A nanobody against a Holdemania helix-turn-helix protein

A methionine, greasy and uncharged, sits among arginines and a lysine on one helix of a DNA-binding helix-turn-helix protein from Holdemania. That patch was the site for a nanobody, which a script altered one or two swaps at a time. All structures and binding effects here were computed, and only experiments could confirm them.

Target, possibly one domain of the protein: MSKEKKDHVDYCLLGQRVRRARMKLNLTQEVLAEKVGVSIPTISHIETGTNKVSLELFVSIANALNVTPDELIMDSVPKLTAFYMKDIREELKDCSPAEYKILTEMLASMKAALRRYPRNNEDE

Starting nanobody: EVKLVESGGGLVQPGGSLRLSCAASGSISSLNDVGWYRQTPGKQRDLVADISSDGETIYGDSVKGRFTISRDNTKNTVYLQMNSLKPEDTAVYYCYGFKVRSGDYWGQGTQVTVSS

The two are predicted to dock like this:
């Protein structure tokens, strides 16, 4: 009896991202199925999220669609606060390695300071 | 169940414009992707335009720059503005929706004819 998968990989959102990446390349499901060596129904069921994609097939699909695995699974990476990191990533994308190290050390120092003084003065 | 109903098709001269509408019976926000395909006799349906729930758009190569897809969640409707129409745009245009776990939903189609 297979365990119901939730909160680990959202295969419905993964499937939607596979579908949209395929459409951006103007590929049919038939052509994608041929490229990765599976049946057309296999691609259809992956795109709707009704079948769980194996790791090997997932990698093959990412390669065939010329996308990174991150682009396909980003909705299922719960430790990422991707919304906040996206803003920070944009600020850091043009930094030199030296600038990056300084900024990350300053961020760590700010976080430490905030944790040293975790609440406002609310006594009175 | 989502049902899709197209309107706005018709006859137009080359260089003209048409605006297609697609009304959904359920909330279009429940659909992951909505859009338009078209089909000429003897050919497979071709992607015309698609818009995701996040607003990302995809256009077929032959219509890029001439057609614009948009959605109005308050009117529960998807629009296709077709400008600079050419005779090769003549086809049956189908409203389409995609919902994870359910698959594809299709309208009945509306004829667009571009000829003098």

Residues are numbered sequentially along each chain, not by an antibody scheme. The target's site comprised Cys12, Gln16, Arg19, Arg20, Met23, Lys24, Glu30, Glu47 and Thr48 in helices, with Asn26, Gly49 and Thr50 in loops. Each design was compared with the parent sequence, meaning the best one so far.

Design 1. Glutamate in place of Thr57, in the nanobody's CDR2 loop, left predicted binding about the same. The threonine had only grazed the target's Arg20, and the glutamate found no lasting partner, so the extra charge apparently went unused. The parent sequence stayed.

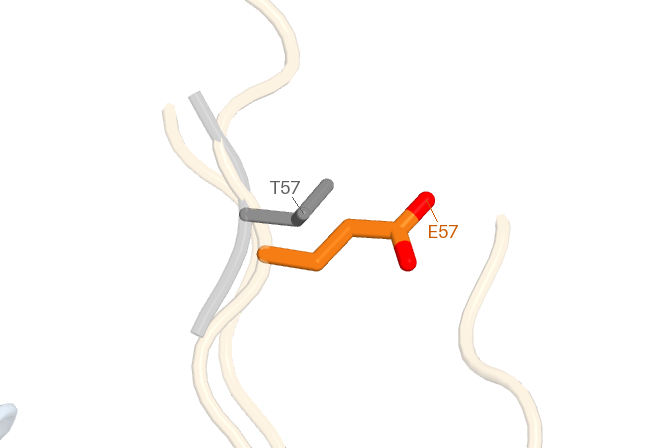
Glutamate in place of Thr57, with no target residue near enough to draw; close-ups show old side chains gray, new ones orange and target residues blue. Here and below, any dashes link polar atoms that lie close in one sampled model; the discussion ignores those that don't recur across predictions.

Design 2. Methionine in place of Ile58 in CDR2, with glutamine in place of Val100 in CDR3, was predicted to impair binding. Ile58 had rested against the target's Arg20, Met23 and Lys24, while Val100 brushed Cys12, Gln16 and Thr48. The variant could not be docked with confidence, leaving the cause unclear, and both swaps were dropped.

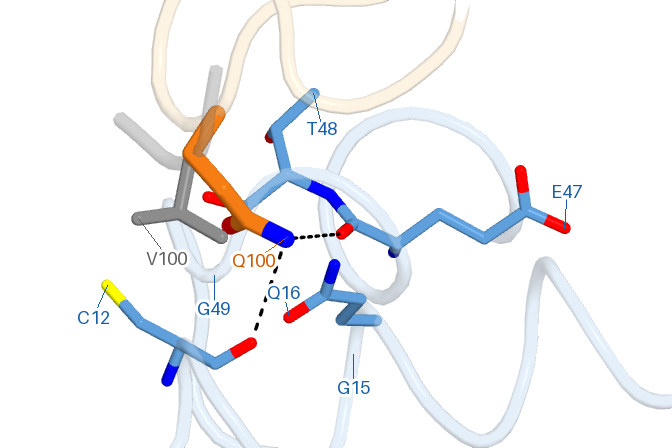
Glutamine in place of Val100, near the target's Cys12, Gln16 and Thr48.

Design 3. With tryptophan in place of both Ser52 in CDR2 and Phe98 in CDR3, predicted binding improved greatly. Ser52 had hardly reached the target's Arg20, whereas Trp52 lay against Arg19 and Arg20. Trp98 kept the phenylalanine's contacts with Gln16, Arg19 and Thr48 and added Glu47. Broad aromatic rings suit arginine's flat, charged tip, which may explain the gain, though the two swaps could not be credited separately. Arg20 also traded salt bridges with the nanobody's Asp33 and Asp50 for one with Asp54, and the nanobody's Asn32 and Gln44 gained hydrogen bonds to Gln16 and Glu30, respectively. This became the parent sequence.

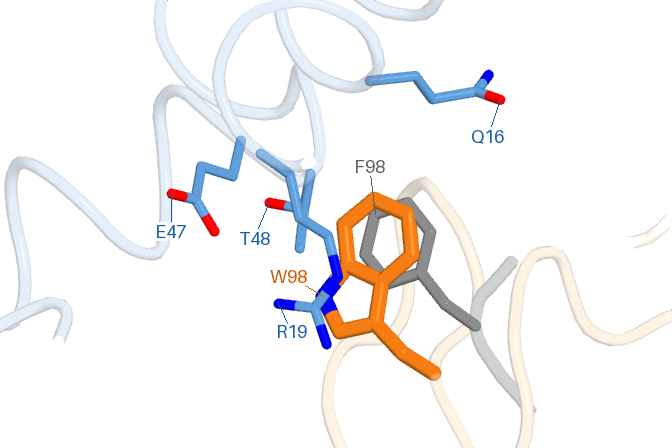
Tryptophan in place of Phe98, with the target's Gln16, Arg19, Glu47 and Thr48.

Design 4. Glycine in place of Val100 was predicted to impair binding and was not kept. The valine now sat against the target's Cys12 and Thr48, but glycine scarcely reached Thr48, and the nanobody's Arg101 lost its hold on both. Removing the side chain probably loosened this stretch of CDR3.

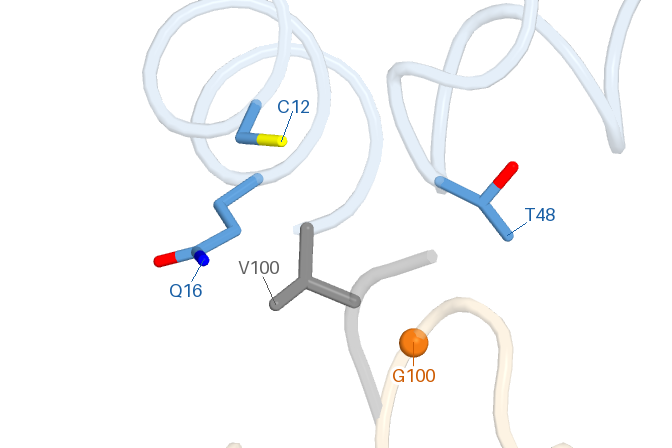
Glycine in place of Val100, beside the target's Cys12, Gln16 and Thr48.

Design 5. Two CDR2 swaps, glutamine in place of Asp50 and glycine in place of Ile58, sharply impaired predicted binding. Both original residues had touched the target's Met23, and Ile58 also met Lys24. No reliable pose emerged, so lost cover for the methionine was only a plausible cause. The pair was discarded.

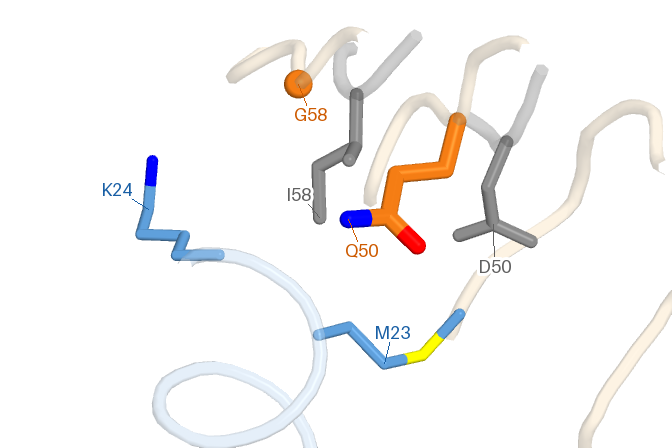
Glutamine in place of Asp50 and glycine in place of Ile58, near the target's Met23 and Lys24.

Design 6. Histidine in place of Val100 was also predicted to impair binding, leaving the parent sequence unchanged. The ring still met the target's Cys12 but gave up Thr48, suggesting that a compact, branched side chain fitted better between them.

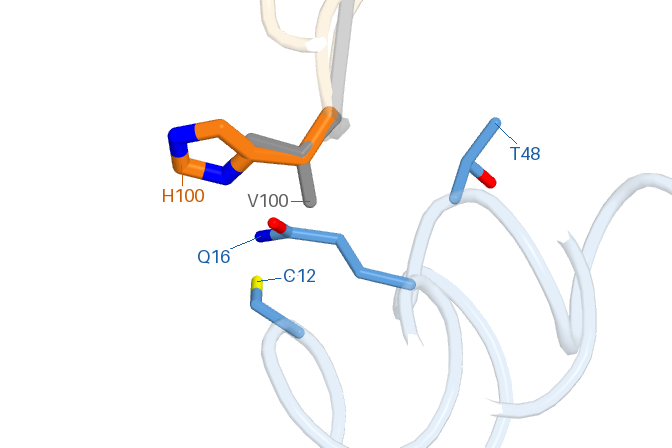
Histidine in place of Val100, with the target's Cys12, Gln16 and Thr48.

Design 7. Aspartate in place of both Trp52 and Tyr59 in CDR2 made little difference to predicted binding. Asp52 lost the ring's contact with the target's Arg19 but formed a salt bridge with Arg20, which also regained the nanobody's Asp33 and Asp50 while losing Asp54. Position 59 only skimmed the target's Asn26 either way. Charge pairing seemed to compensate for lost packing, and the parent sequence stayed.

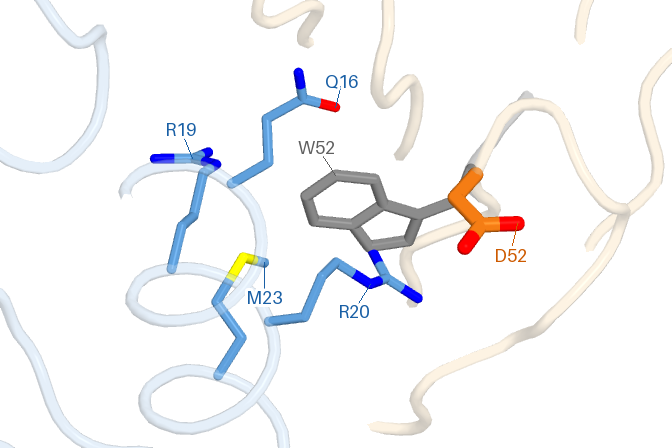
Aspartate in place of Trp52, near the target's Arg19 and Arg20.

Design 8. Tryptophan in place of Asp33, in CDR1, was predicted to impair binding severely and was rejected. In the parent sequence, Asp33 formed a salt bridge with the target's Arg19. The variant had no dependable pose, but losing that charge while adding a bulky ring was a likely explanation.

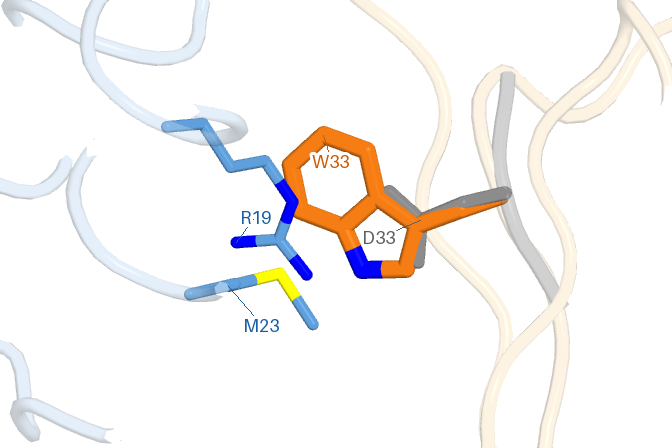
Tryptophan in place of Asp33, laid onto the earlier design's pose, near the target's Arg19 and Met23.

Design 9. Phenylalanine in place of Asp50, together with tryptophan in place of Val100, brought a large drop in predicted binding. The smaller originals had fitted against the target's Met23 and against Cys12 and Thr48, respectively. Either ring may have crowded the interface, though the binding geometry was too uncertain to tell. Neither was kept.

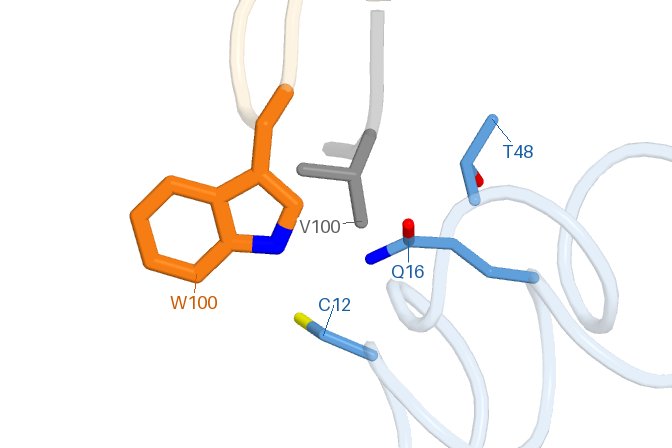
Tryptophan in place of Val100, laid onto the earlier design's pose, near the target's Cys12, Gln16 and Thr48.

Design 10. Tyrosine in place of Trp98 was predicted to impair binding greatly, so the tryptophan stayed. It had spanned the target's Gln16, Arg19, Glu47 and Thr48, whereas the tyrosine variant yielded no trustworthy pose. Being aromatic was evidently not enough, and the larger double ring probably mattered.

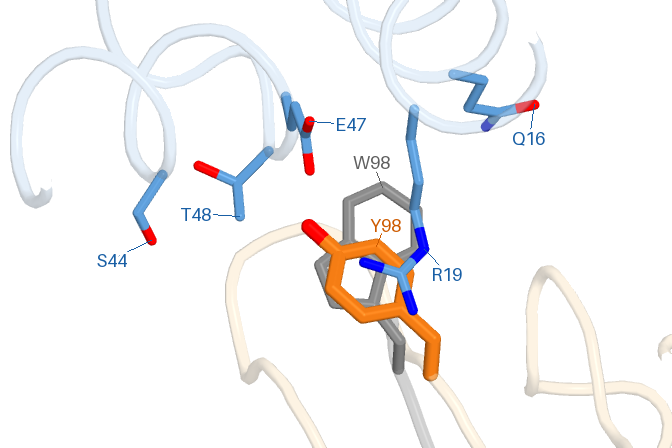
Tyrosine in place of Trp98, with the target's Gln16, Arg19, Glu47 and Thr48.

Design 11. Predicted binding suffered with methionine in place of Trp52, and the swap was dropped. Methionine reached the target's Arg20 but not Arg19, and the nanobody's Val100 slipped away from Cys12 and Thr48. It offered neither tryptophan's broad face nor aspartate's charge, which may be why it fell short.

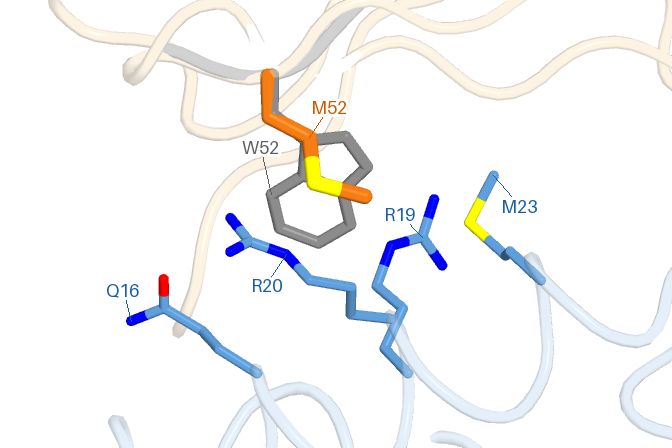
Methionine in place of Trp52, near the target's Arg19 and Arg20.

Design 12. Leucine in place of Ile58, combined with threonine in place of Val100, was predicted to improve binding. Leu58 preserved the contacts with the target's Met23 and Lys24, and the nanobody's Trp52 now reached Met23 too. Thr100 exchanged valine's packing against Cys12 and Thr48 for contact with Gln16 and a hydrogen bond to the Thr48 backbone. Threonine adds a hydroxyl to a valine-like shape, an appealing explanation, although the leucine may have contributed. Both entered the parent sequence.

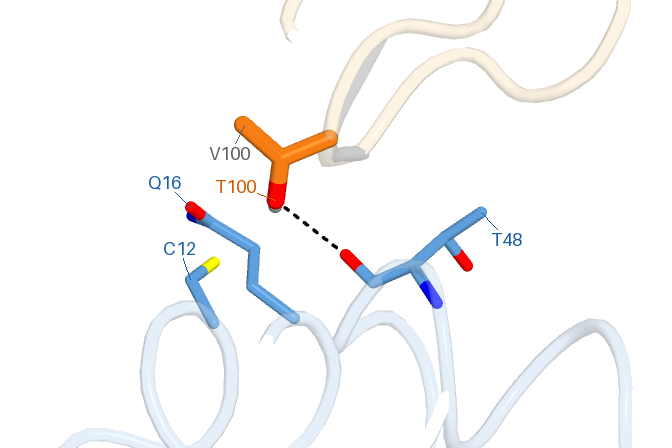
Threonine in place of Val100, with the target's Cys12, Gln16 and Thr48.

Design 13. Lysine in place of Arg101, in CDR3, left predicted binding essentially level. Both residues leaned on the target's Cys12 and made a backbone-to-backbone hydrogen bond with Thr48. Lysine's extra bond to the Gly49 backbone brought no evident benefit, and arginine stayed.

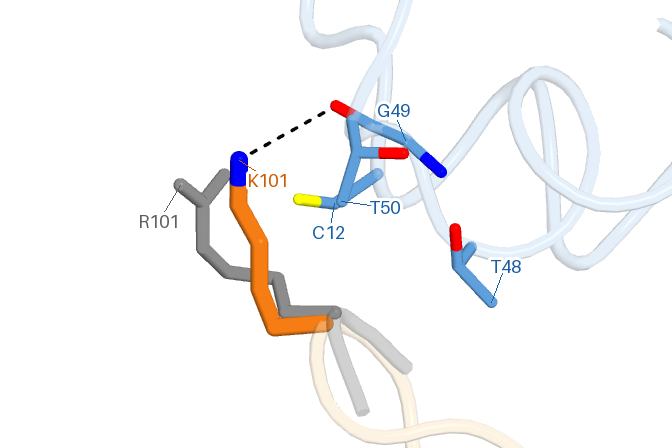
Lysine in place of Arg101, near the target's Cys12, Thr48 and Gly49.

Design 14. Tyrosine in place of Leu58, plus leucine in place of Ser102 in CDR3, was predicted to impair binding markedly. Tyr58 held only the target's Lys24, and Met23 lost both this position and the nanobody's Trp52. Arg19 lost a hydrogen bond from the nanobody's Tyr96 but gained a salt bridge with Asp104. Position 102 made no stable contact in either form, so suspicion fell on the uncovered methionine. Both swaps were discarded.

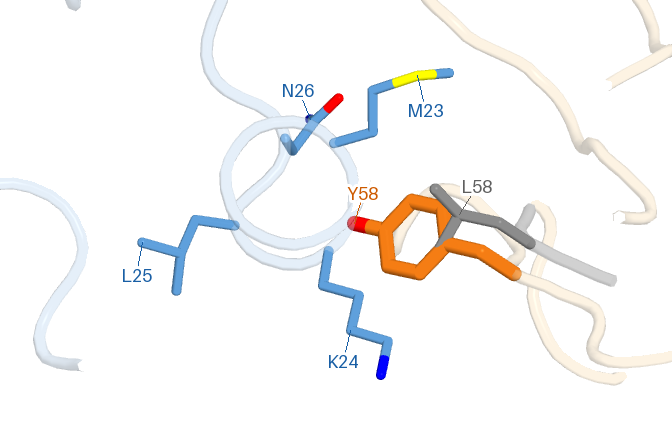
Tyrosine in place of Leu58, beside the target's Met23 and Lys24.

Design 15. Serine in place of Trp52 and aspartate in place of Glu56, both in CDR2, greatly impaired predicted binding and were set aside. Serine gave up the ring's packing against the target's Arg20 and Met23. Glu56 had formed salt bridges with Arg20 and Lys24, but the shorter aspartate reached only Arg20. Renewed bridges from the nanobody's Asp33 and Asp50 to Arg20 apparently could not cover the losses.

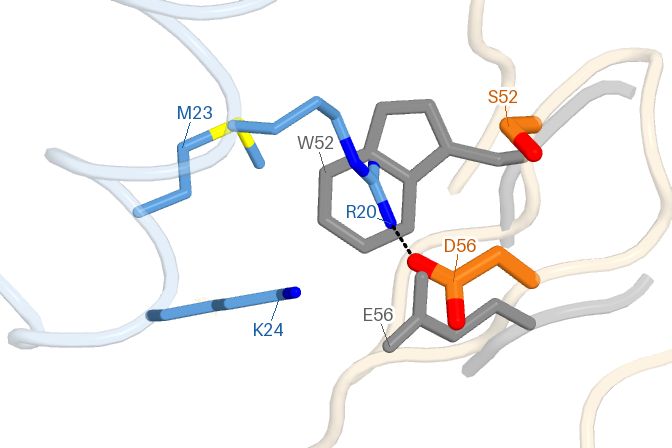
Serine in place of Trp52 and aspartate in place of Glu56, with the target's Arg20, Met23 and Lys24.

Design 16. Proline in place of Leu58, with leucine in place of Tyr96 at the base of CDR3, was predicted to impair binding heavily. Pro58 merely grazed the target's Lys24, and Leu96 lost tyrosine's packing and hydrogen bond with Arg19. The nanobody's Asp50 and Trp52 also left Met23, although its Tyr37 moved in. Proline may have distorted CDR2, but either swap could have been responsible, and neither was retained.

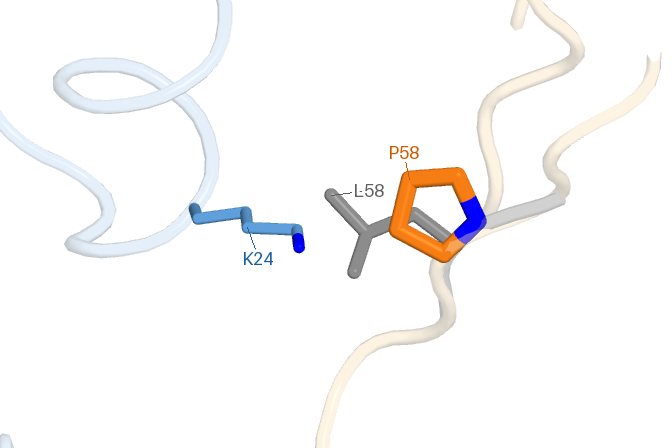
Proline in place of Leu58, near the target's Lys24, with the old binder laid onto the new pose.

Design 17. Aspartate in place of Tyr96 was predicted to improve binding. A salt bridge with the target's Arg19 replaced the tyrosine's packing and hydrogen bond, and the nanobody's Asp104 paired with the same arginine. Surrounding that positive charge with acids seemingly outweighed Trp52 losing touch with Met23. This became the parent sequence.

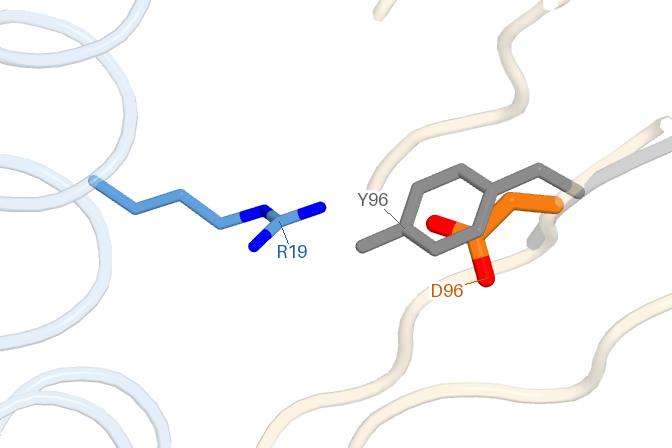
Aspartate in place of Tyr96, with the target's Arg19.

Design 18. Predicted binding fell steeply with glycine in place of Arg101 and tyrosine in place of Gly103, both in CDR3. Gly101 kept the backbone bond to the target's Thr48 but lost Cys12. Gly103 had brushed Thr48, while Tyr103 found no regular partner. Lost packing or an altered loop shape might have been to blame, and the pair was dropped.

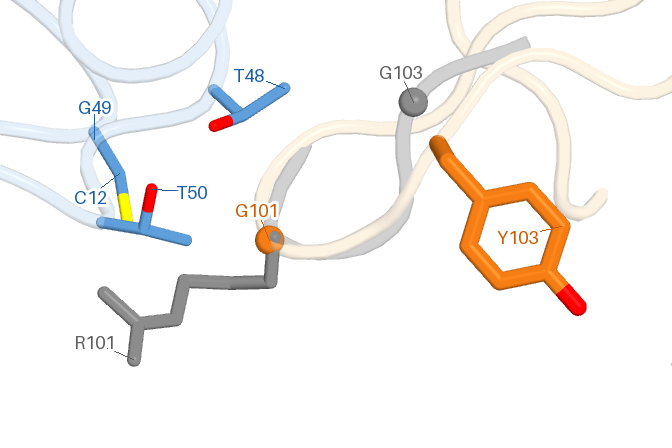
Glycine in place of Arg101 and tyrosine in place of Gly103, near the target's Cys12 and Thr48.

Design 19. Tyrosine in place of Glu56, alongside histidine in place of Thr100, was predicted to impair binding substantially. Tyr56 lay against the target's Arg20 but forfeited the salt bridges to it and Lys24. His100 lost threonine's bond to the Thr48 backbone and only skimmed Cys12, Gln16 and Thr48. Both losses plausibly counted, and the parent sequence stayed.

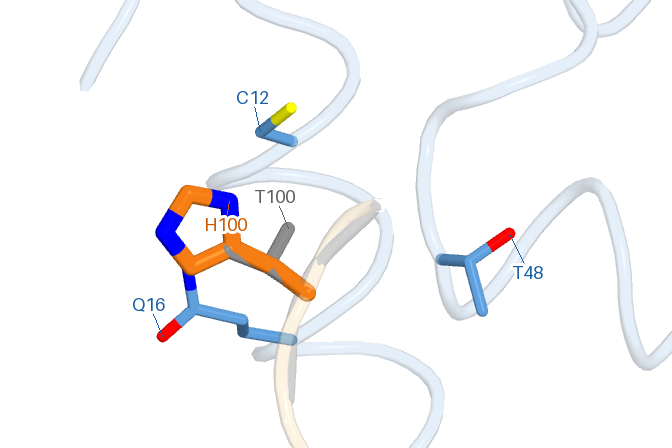
Histidine in place of Thr100, with the target's Cys12, Gln16 and Thr48.

Design 17 was the best overall, carrying Trp52, Leu58, Asp96, Trp98 and Thr100. Its interface was modelled with confidence, and it was predicted to bind far better than the starting nanobody.

Final nanobody: EVKLVESGGGLVQPGGSLRLSCAASGSISSLNDVGWYRQTPGKQRDLVADIWSDGETLYGDSVKGRFTISRDNTKNTVYLQMNSLKPEDTAVYYCDGWKTRSGDYWGQGTQVTVSS

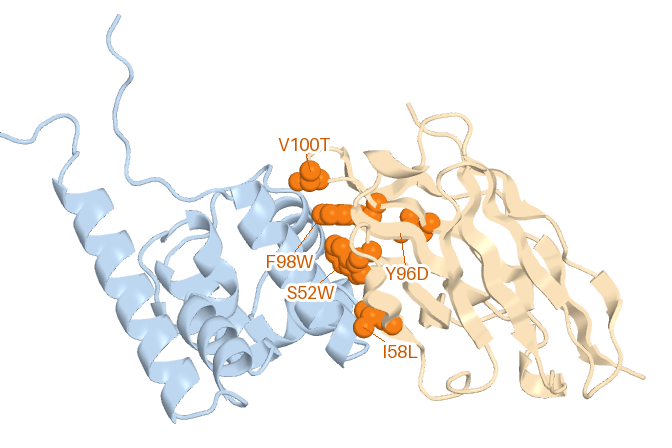
The whole final complex, with the target pale blue, the nanobody pale orange and side chains that differ from the start as orange spheres.

For this target, the predictions favored meeting the basic residues with acids and broad rings. The nanobody's Asp33, Asp96 and Asp104 paired with the target's Arg19, Asp54 with Arg20, and the longer Glu56 with both Arg20 and Lys24. Tryptophan suited nanobody position 98, across Gln16, Arg19, Glu47 and Thr48, and position 52, over the two arginines, where aspartate looked a possible alternative.

The target's Met23 was best served by the nanobody's Leu47, Asp50 and a branched aliphatic residue at 58. Near the target's Cys12, Gln16 and Thr48, the predictions favored a small branched residue at 100, threonine in the best design, followed by arginine or lysine at 101. They argued against rings at 33 or 100, glycine at 100, methionine at 52 and tyrosine at 98. On the less direct evidence of paired swaps, they also discouraged enlarging Asp50, replacing Glu56 or putting glycine, proline or tyrosine at 58.